Tuning a nanobody against the transcriptional regulator MraZ

The starting design was a nanobody modelled against a mostly helical face of MraZ from Actinomycetota. Structures and outcomes here were all computed, so every effect on binding is a prediction. Residues are numbered sequentially along each chain, not by an antibody scheme.

Target: MFFGEYEHAIDDKSRLTLPARFRDAMAGGVVLAKGLDGSVDVYPRATWEMNVVERIGRLDPLLPDTRLLQRHFFGGASEDTPDKQGRVHLPAALVRHGKLAKEVTVVGNYDHLEIWDRAAWAERLERIEGSADNVAQRLAEQHG

Starting nanobody: EVQLVESGGGLVQAGGSLRLSCVASGIEKLSGYVAWYRQPPGNERDWVATIGSGQANYADSVKGRFTVSRDNAKNTLYLQMNSLEPEDTATYYCWDLANQIWGQGTLVTVSS

The binder's Tyr33, in CDR1, hydrogen-bonded to the target's Trp48 and Glu79. CDR2 lay by the target's Glu49 and Val53, CDR3 covered its Arg67, Gln70, Arg71 and Phe74, and framework aromatics met its Pro61. Each trial altered the template, the best design so far. Below, changed residues are always the binder's and their contact partners the target's.

Trial 1 changed Gly32, which had no lasting contact, to Lys, and Gln100, which lay against Arg67 and hydrogen-bonded to Arg71, to Pro. The variant ranked worse and could not be placed reliably. Proline lacks a polar side chain and restricts the backbone, which may have hurt CDR3.

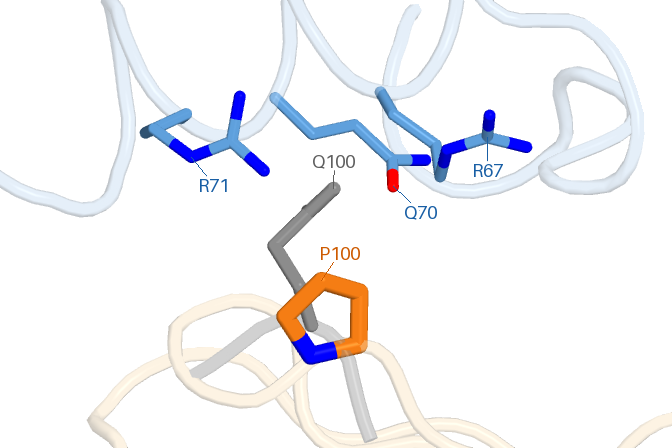
Gln100 to Pro, overlaid on the earlier pose near Arg67, Gln70 and Arg71, with the old side chain gray, the new orange and target residues blue. Here and below, any dashes link polar atoms that lie close in one sampled model; some don't hold up in repeat predictions, and the text doesn't count them.

Trial 2 changed Lys29 to Phe, Gly52 to Tyr, Ser53 to Thr and Asn57 to Leu. Lys29 had no stable partner, Gly52 grazed Glu49, Ser53 hydrogen-bonded to Glu49 and Glu79, and Asn57 to the Glu49 backbone. Predicted affinity was lower, and the placement uncertain. Disturbing several polar contacts together may have been costly.

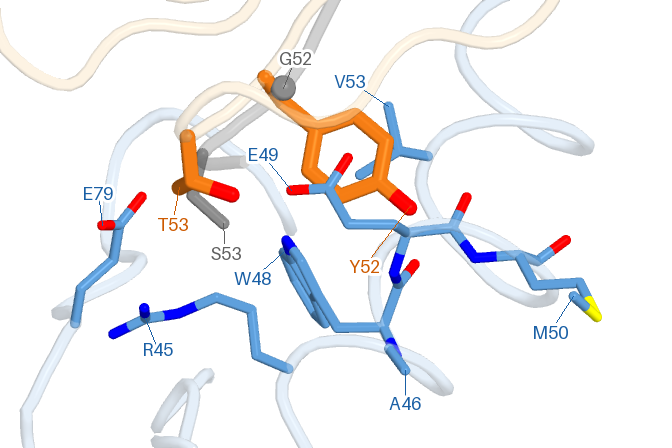
Ser53 to Thr and Gly52 to Tyr, overlaid on the earlier pose near Trp48, Glu49 and Glu79.

Trial 3 changed Ala35 to Asn, Ser53 to Tyr, Gly54 to Asn and Leu97 to Tyr. Besides Ser53's hydrogen bonds, Ala35 brushed Gly57, Gly54 brushed Glu49, and Leu97 rested against Gly57, Gln70 and Phe74. This set came out behind in the prediction, without a dependable pose. Every replacement was larger, suggesting crowding.

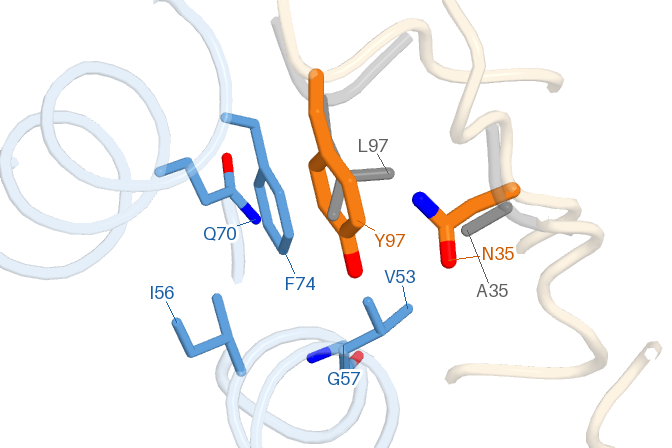
Leu97 to Tyr and Ala35 to Asn near Gly57, Gln70 and Phe74.

Trial 4 changed Gln55, beside Glu49, to His; Ala98, against Phe74, to Val; and Gln100, by Arg67 and Arg71, to Pro. It underperformed in silico and found no clear pose. Sharing Pro100 with trial 1 made the proline a suspect, though it was never tested alone.

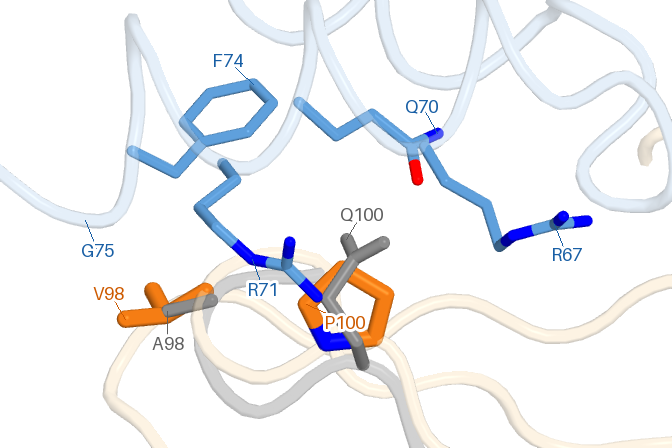
Gln100 to Pro and Ala98 to Val near Arg67, Arg71 and Phe74.

Trial 5 changed Leu97, by Gln70 and Phe74, to Phe, and Gln100, Arg71's hydrogen-bond partner, to Thr. The pair was predicted to be deleterious, with the docking unresolved. A ring may fit poorly at 97, or threonine may fall short of the arginines.

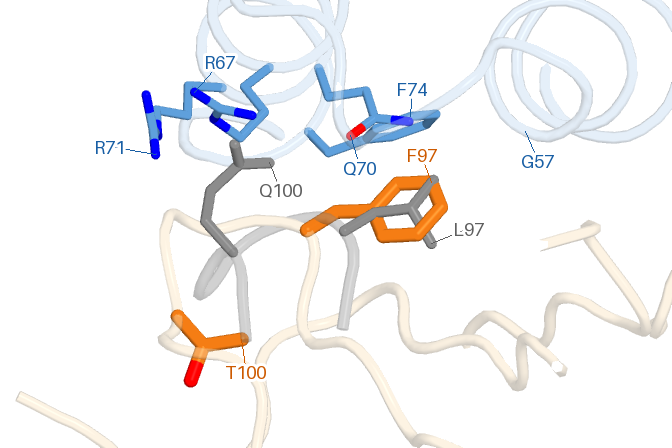
Leu97 to Phe and Gln100 to Thr near Gln70, Arg71 and Phe74.

Trial 6 changed Gln55, against Glu49, to His, and Asn57, which touched Glu54 and bonded to the Glu49 backbone, to Tyr. It ranked better and became the template. The pose shifted: His55 hydrogen-bonded to the target's Arg45, and Tyr57 lay across Trp48, Glu49 and Val53. The binder's Trp47 traded Arg58 for Val53, Glu54 and Gly57. Broader coverage of this helix probably helped, though neither change was isolated.

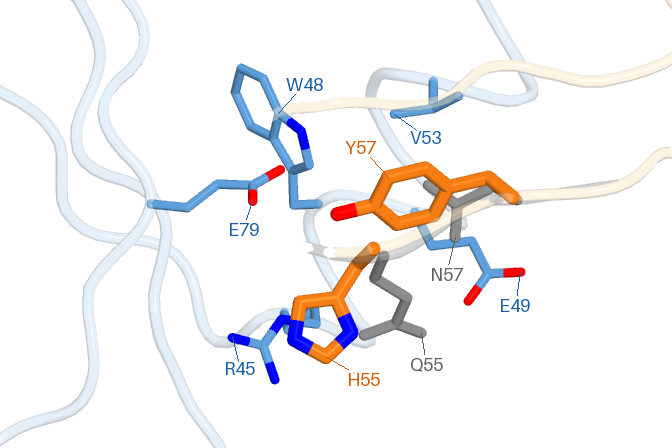
Asn57 to Tyr and Gln55 to His near the target's Arg45, Trp48, Glu49 and Val53, with the old binder overlaid on the new pose.

Trial 7 changed Ser53 to Leu and Gly54 to Glu; both had been hydrogen-bonding to Glu79, the glycine through its backbone. Predicted affinity was much lower, and no convincing complex emerged. Removing a hydroxyl and adding negative charge beside a glutamate could each explain this.

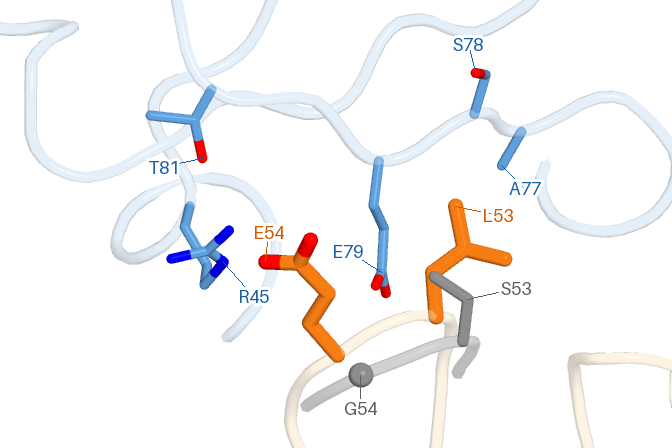
Ser53 to Leu and Gly54 to Glu, overlaid on the earlier pose near Glu79.

Trial 8 changed Thr50, against Val53, to Ile; Tyr58, skimming Glu49 and Glu54, to Phe; and Leu97, against Phe74, to Gln. The design came out behind in the prediction, its position in doubt. A polar amide plausibly suited Phe74 less than leucine had.

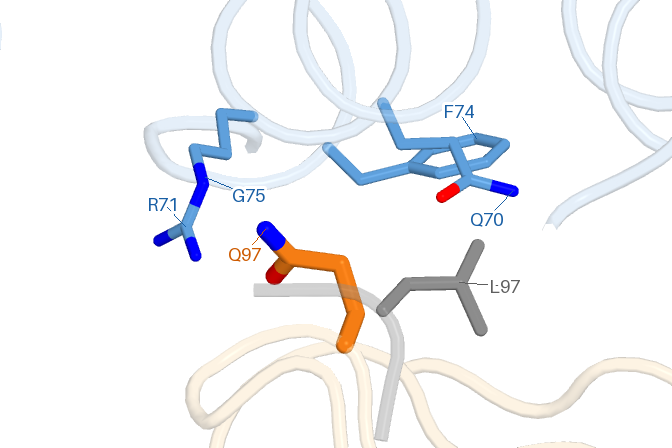
Leu97 to Gln near Gln70 and Phe74.

Trial 9 changed Glu28 to Thr, Gly52 to Tyr, His55 to Gly and Tyr57 to Phe. Glu28 had no lasting partner, Gly52 grazed Glu79, His55 held the target's Arg45, and Tyr57 covered Trp48, Glu49 and Val53. The result ranked far worse, with no trustworthy placement. Losing the histidine's contact was one possible cause.

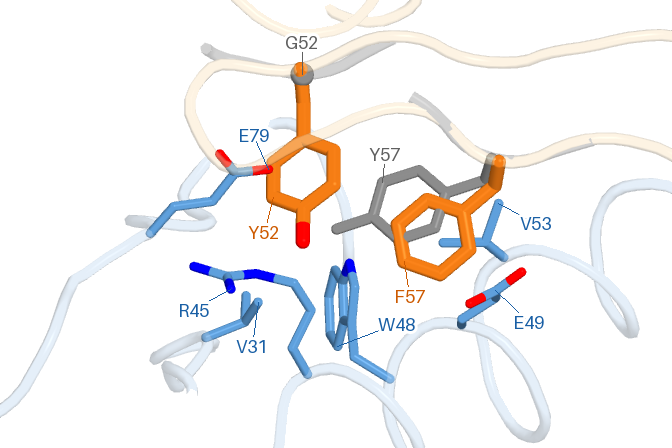
Tyr57 to Phe and Gly52 to Tyr, overlaid on the earlier pose near Trp48, Glu49 and Val53.

Trial 10 changed Tyr33 to Gln, Thr50 to Ser, Gly52 to Leu and Ala98 to Ile. Tyr33 bridged Trp48, Phe74 and Glu79, and Thr50 met Val53, while Gly52 only brushed Glu79, and Ala98 Arg71 and Gly75. The set was predicted to be strongly deleterious and gave no settled pose. Glutamine probably could not replace a ring that supplied both packing and hydrogen bonds.

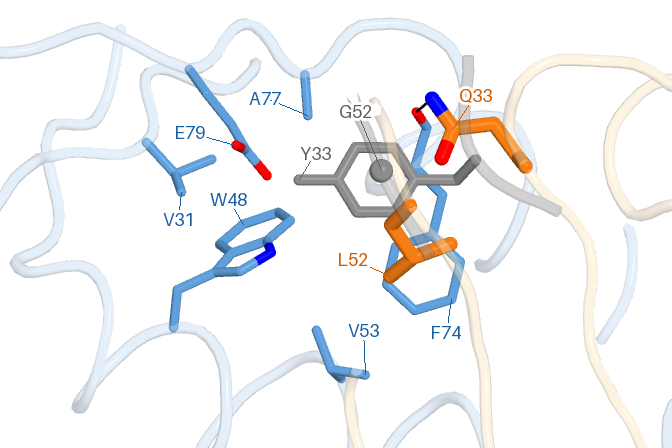
Tyr33 to Gln and Gly52 to Leu near Trp48, Phe74 and Glu79.

Trial 11 changed Gly32 to Lys, Gly52 to Tyr, Tyr57 to Val and Ala98 to Val. Only Tyr57, over Trp48, Glu49 and Val53, had made substantial contact. The variant outperformed the template by a wide margin in silico and replaced it. Lys32 formed a salt bridge with Glu79. Tyr52 settled against Trp48, Glu49 and Glu79, hydrogen-bonding to Glu49, while Val57 kept Glu49 and Val53, and Val98 reached Phe74 and Gly75. Shrinking 57 may have made room for the ring at 52. Lys32, Tyr52 and Val98 had each appeared in losing variants, a reminder that a group's outcome does not judge every member.

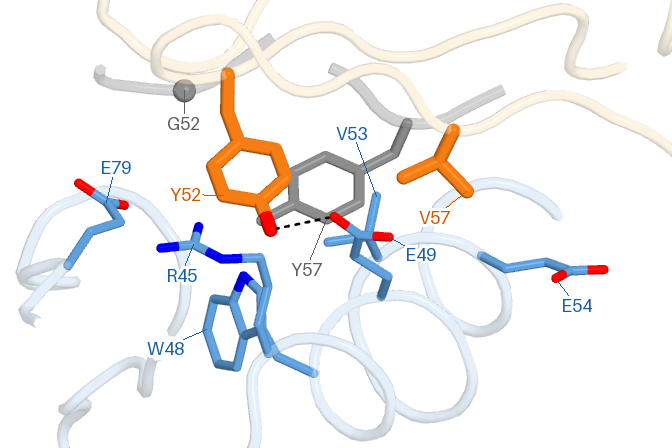
Tyr57 to Val and Gly52 to Tyr near Trp48, Glu49, Val53 and Glu79.

Trial 12 changed Tyr52, bonded to Glu49 beside Trp48, to Phe; Trp95, bonded to Gln70, to His; and Leu97, against Gln70 and Phe74, to Met. Predicted affinity was higher, and all three changes entered the template. Phe52 lost the hydrogen bond but added Val53, His95 and Met97 kept their predecessors' partners, and the binder's Tyr37 gained a hydrogen bond to Gln70. The hydroxyl at 52 seemed dispensable, and the smaller ring at 95 may have let Tyr37 approach.

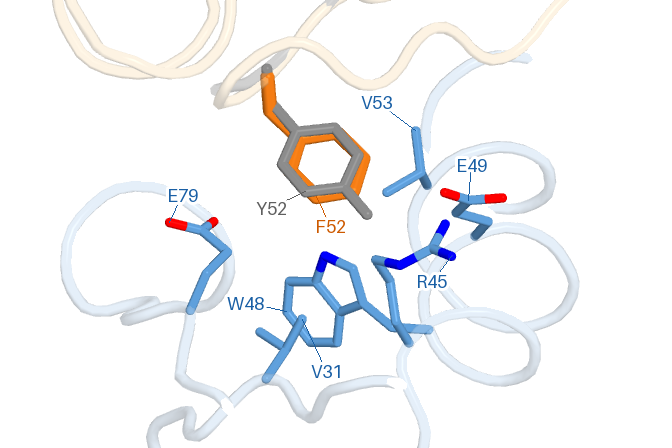
Tyr52 to Phe near Trp48, Glu49, Val53 and Glu79.

Trial 13 changed Tyr33 to Trp, Thr50 to Ala, Phe52 to Trp and Ser53 to Lys. Tyr33 and Phe52 both touched Trp48, Thr50 met Val53, and Ser53, like Tyr33, bonded to Glu79. The design fell far behind in the prediction and could not be docked reliably. Two tryptophans may have overfilled the site while discarding Tyr33's hydroxyl.

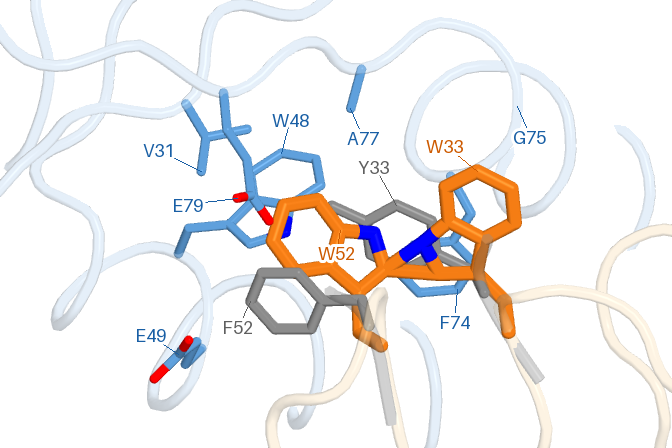
Tyr33 to Trp and Phe52 to Trp near Trp48, Phe74 and Glu79.

Trial 14 changed Lys32 to Arg, Val57 to Ile, Asn99 to Val and Gln100 to Phe. Lys32 paired with Glu79, Val57 touched Glu49 and Val53, Asn99 grazed Arg71, and Gln100 lay along Arg67 and Arg71 while bonding to Gln70. It ranked far worse. Arg32 exchanged the salt bridge for a bond to the Ala77 backbone, Ile57 added Glu54, and Val99 had no lasting partner. Phe100 touched Arg67 and Gln70 without hydrogen bonding, and the binder's Tyr37, Phe52 and Val98 lost Gln70, Trp48 and Gly75, respectively. These losses likely outweighed the added packing.

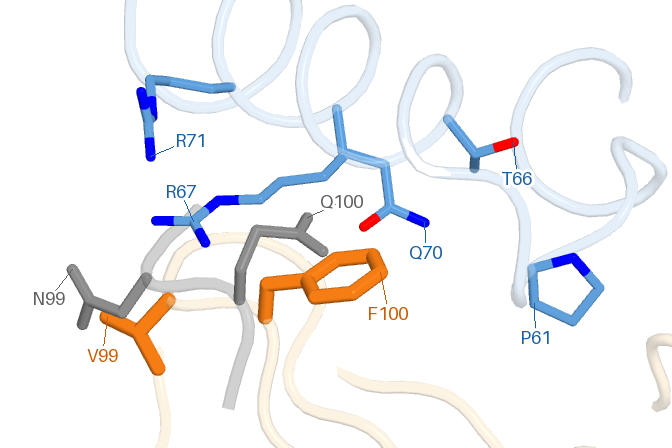
Gln100 to Phe and Asn99 to Val near Arg67, Gln70 and Arg71.

Trial 15 changed Phe52, spanning Trp48 and Val53, to Leu; Met97, against Gln70 and Phe74, to Lys; and Asn99, just reaching Arg71, to Asp. It underperformed badly in silico, leaving the pose undetermined. Giving up an aromatic ring and burying a charge were both plausible costs.

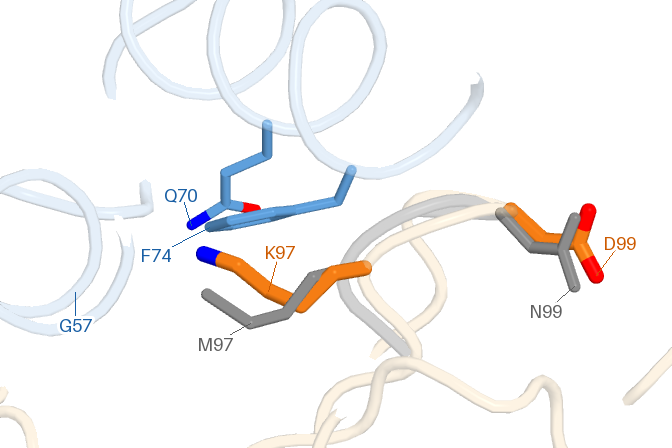
Met97 to Lys and Asn99 to Asp, overlaid on the earlier pose near Gln70 and Phe74.

Trial 16 changed Val57, against Glu49 and Val53, to Gln, and Met97, against Gln70 and Phe74, to Thr. Predicted affinity dropped sharply, with no credible placement. Both changes put polar groups into largely nonpolar contacts, which probably weakened the packing.

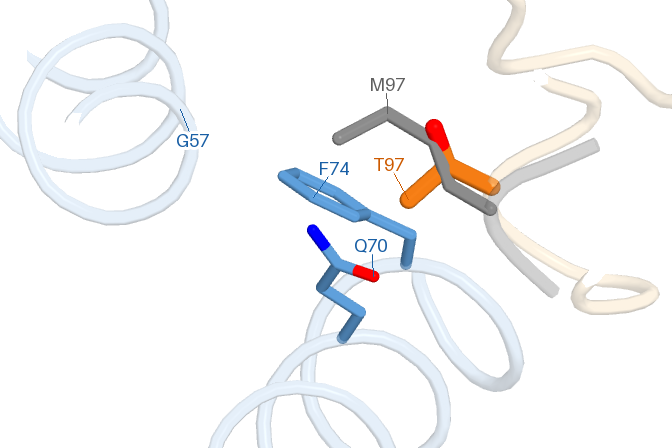
Met97 to Thr near Gly57, Gln70 and Phe74.

Trial 17 changed Met97, beside Phe74, to Arg, and Asn99, at the edge of Arg71, to Glu. The pair was predicted to be highly deleterious, and its pose was uncertain. As in trial 15, charge at 97 may have been the problem, although an acid at 99 accompanied it both times.

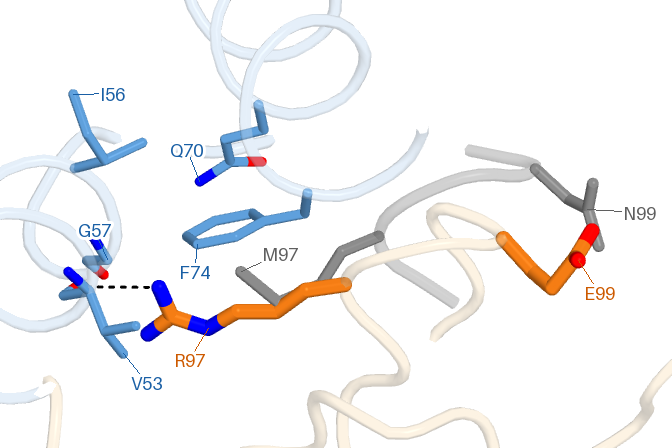
Met97 to Arg and Asn99 to Glu near Gly57, Gln70 and Phe74.

The best design came from trial 12. It ranked far better than the start, with a confidently predicted interface, and carried Lys32, Phe52, His55, Val57, His95, Met97 and Val98.

Final nanobody: EVQLVESGGGLVQAGGSLRLSCVASGIEKLSKYVAWYRQPPGNERDWVATIFSGHAVYADSVKGRFTVSRDNAKNTLYLQMNSLEPEDTATYYCHDMVNQIWGQGTLVTVSS

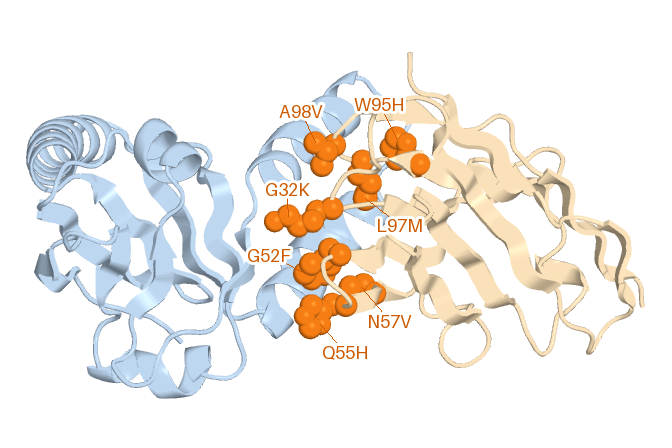
The final complex, with the target pale blue, the binder pale orange and side chains that differ from the start as orange spheres.

The predictions favored surrounding the target's Glu79 with a lysine at binder position 32 and hydroxyls from Tyr33 and Ser53. They favored nonpolar cover for the target's Trp48 and Val53, from Phe52 beside a compact Val57 and Thr50, with His55 meeting the target's Arg45. The target's Phe74 was best served by Met97 and Val98, and its Gln70 by hydrogen bonds from Tyr37, His95 and Gln100. The binder's framework contributed too, with Trp47 along the target's Glu54 to Arg58, and Tyr37 and Trp102 against its Pro61.

The predictions disfavored variants that replaced Tyr33, Ser53 or Gln100, put an acid next to the target's Glu79, or placed a polar, charged or aromatic side chain at binder position 97. Because changes always came in groups, these preferences remain inferences.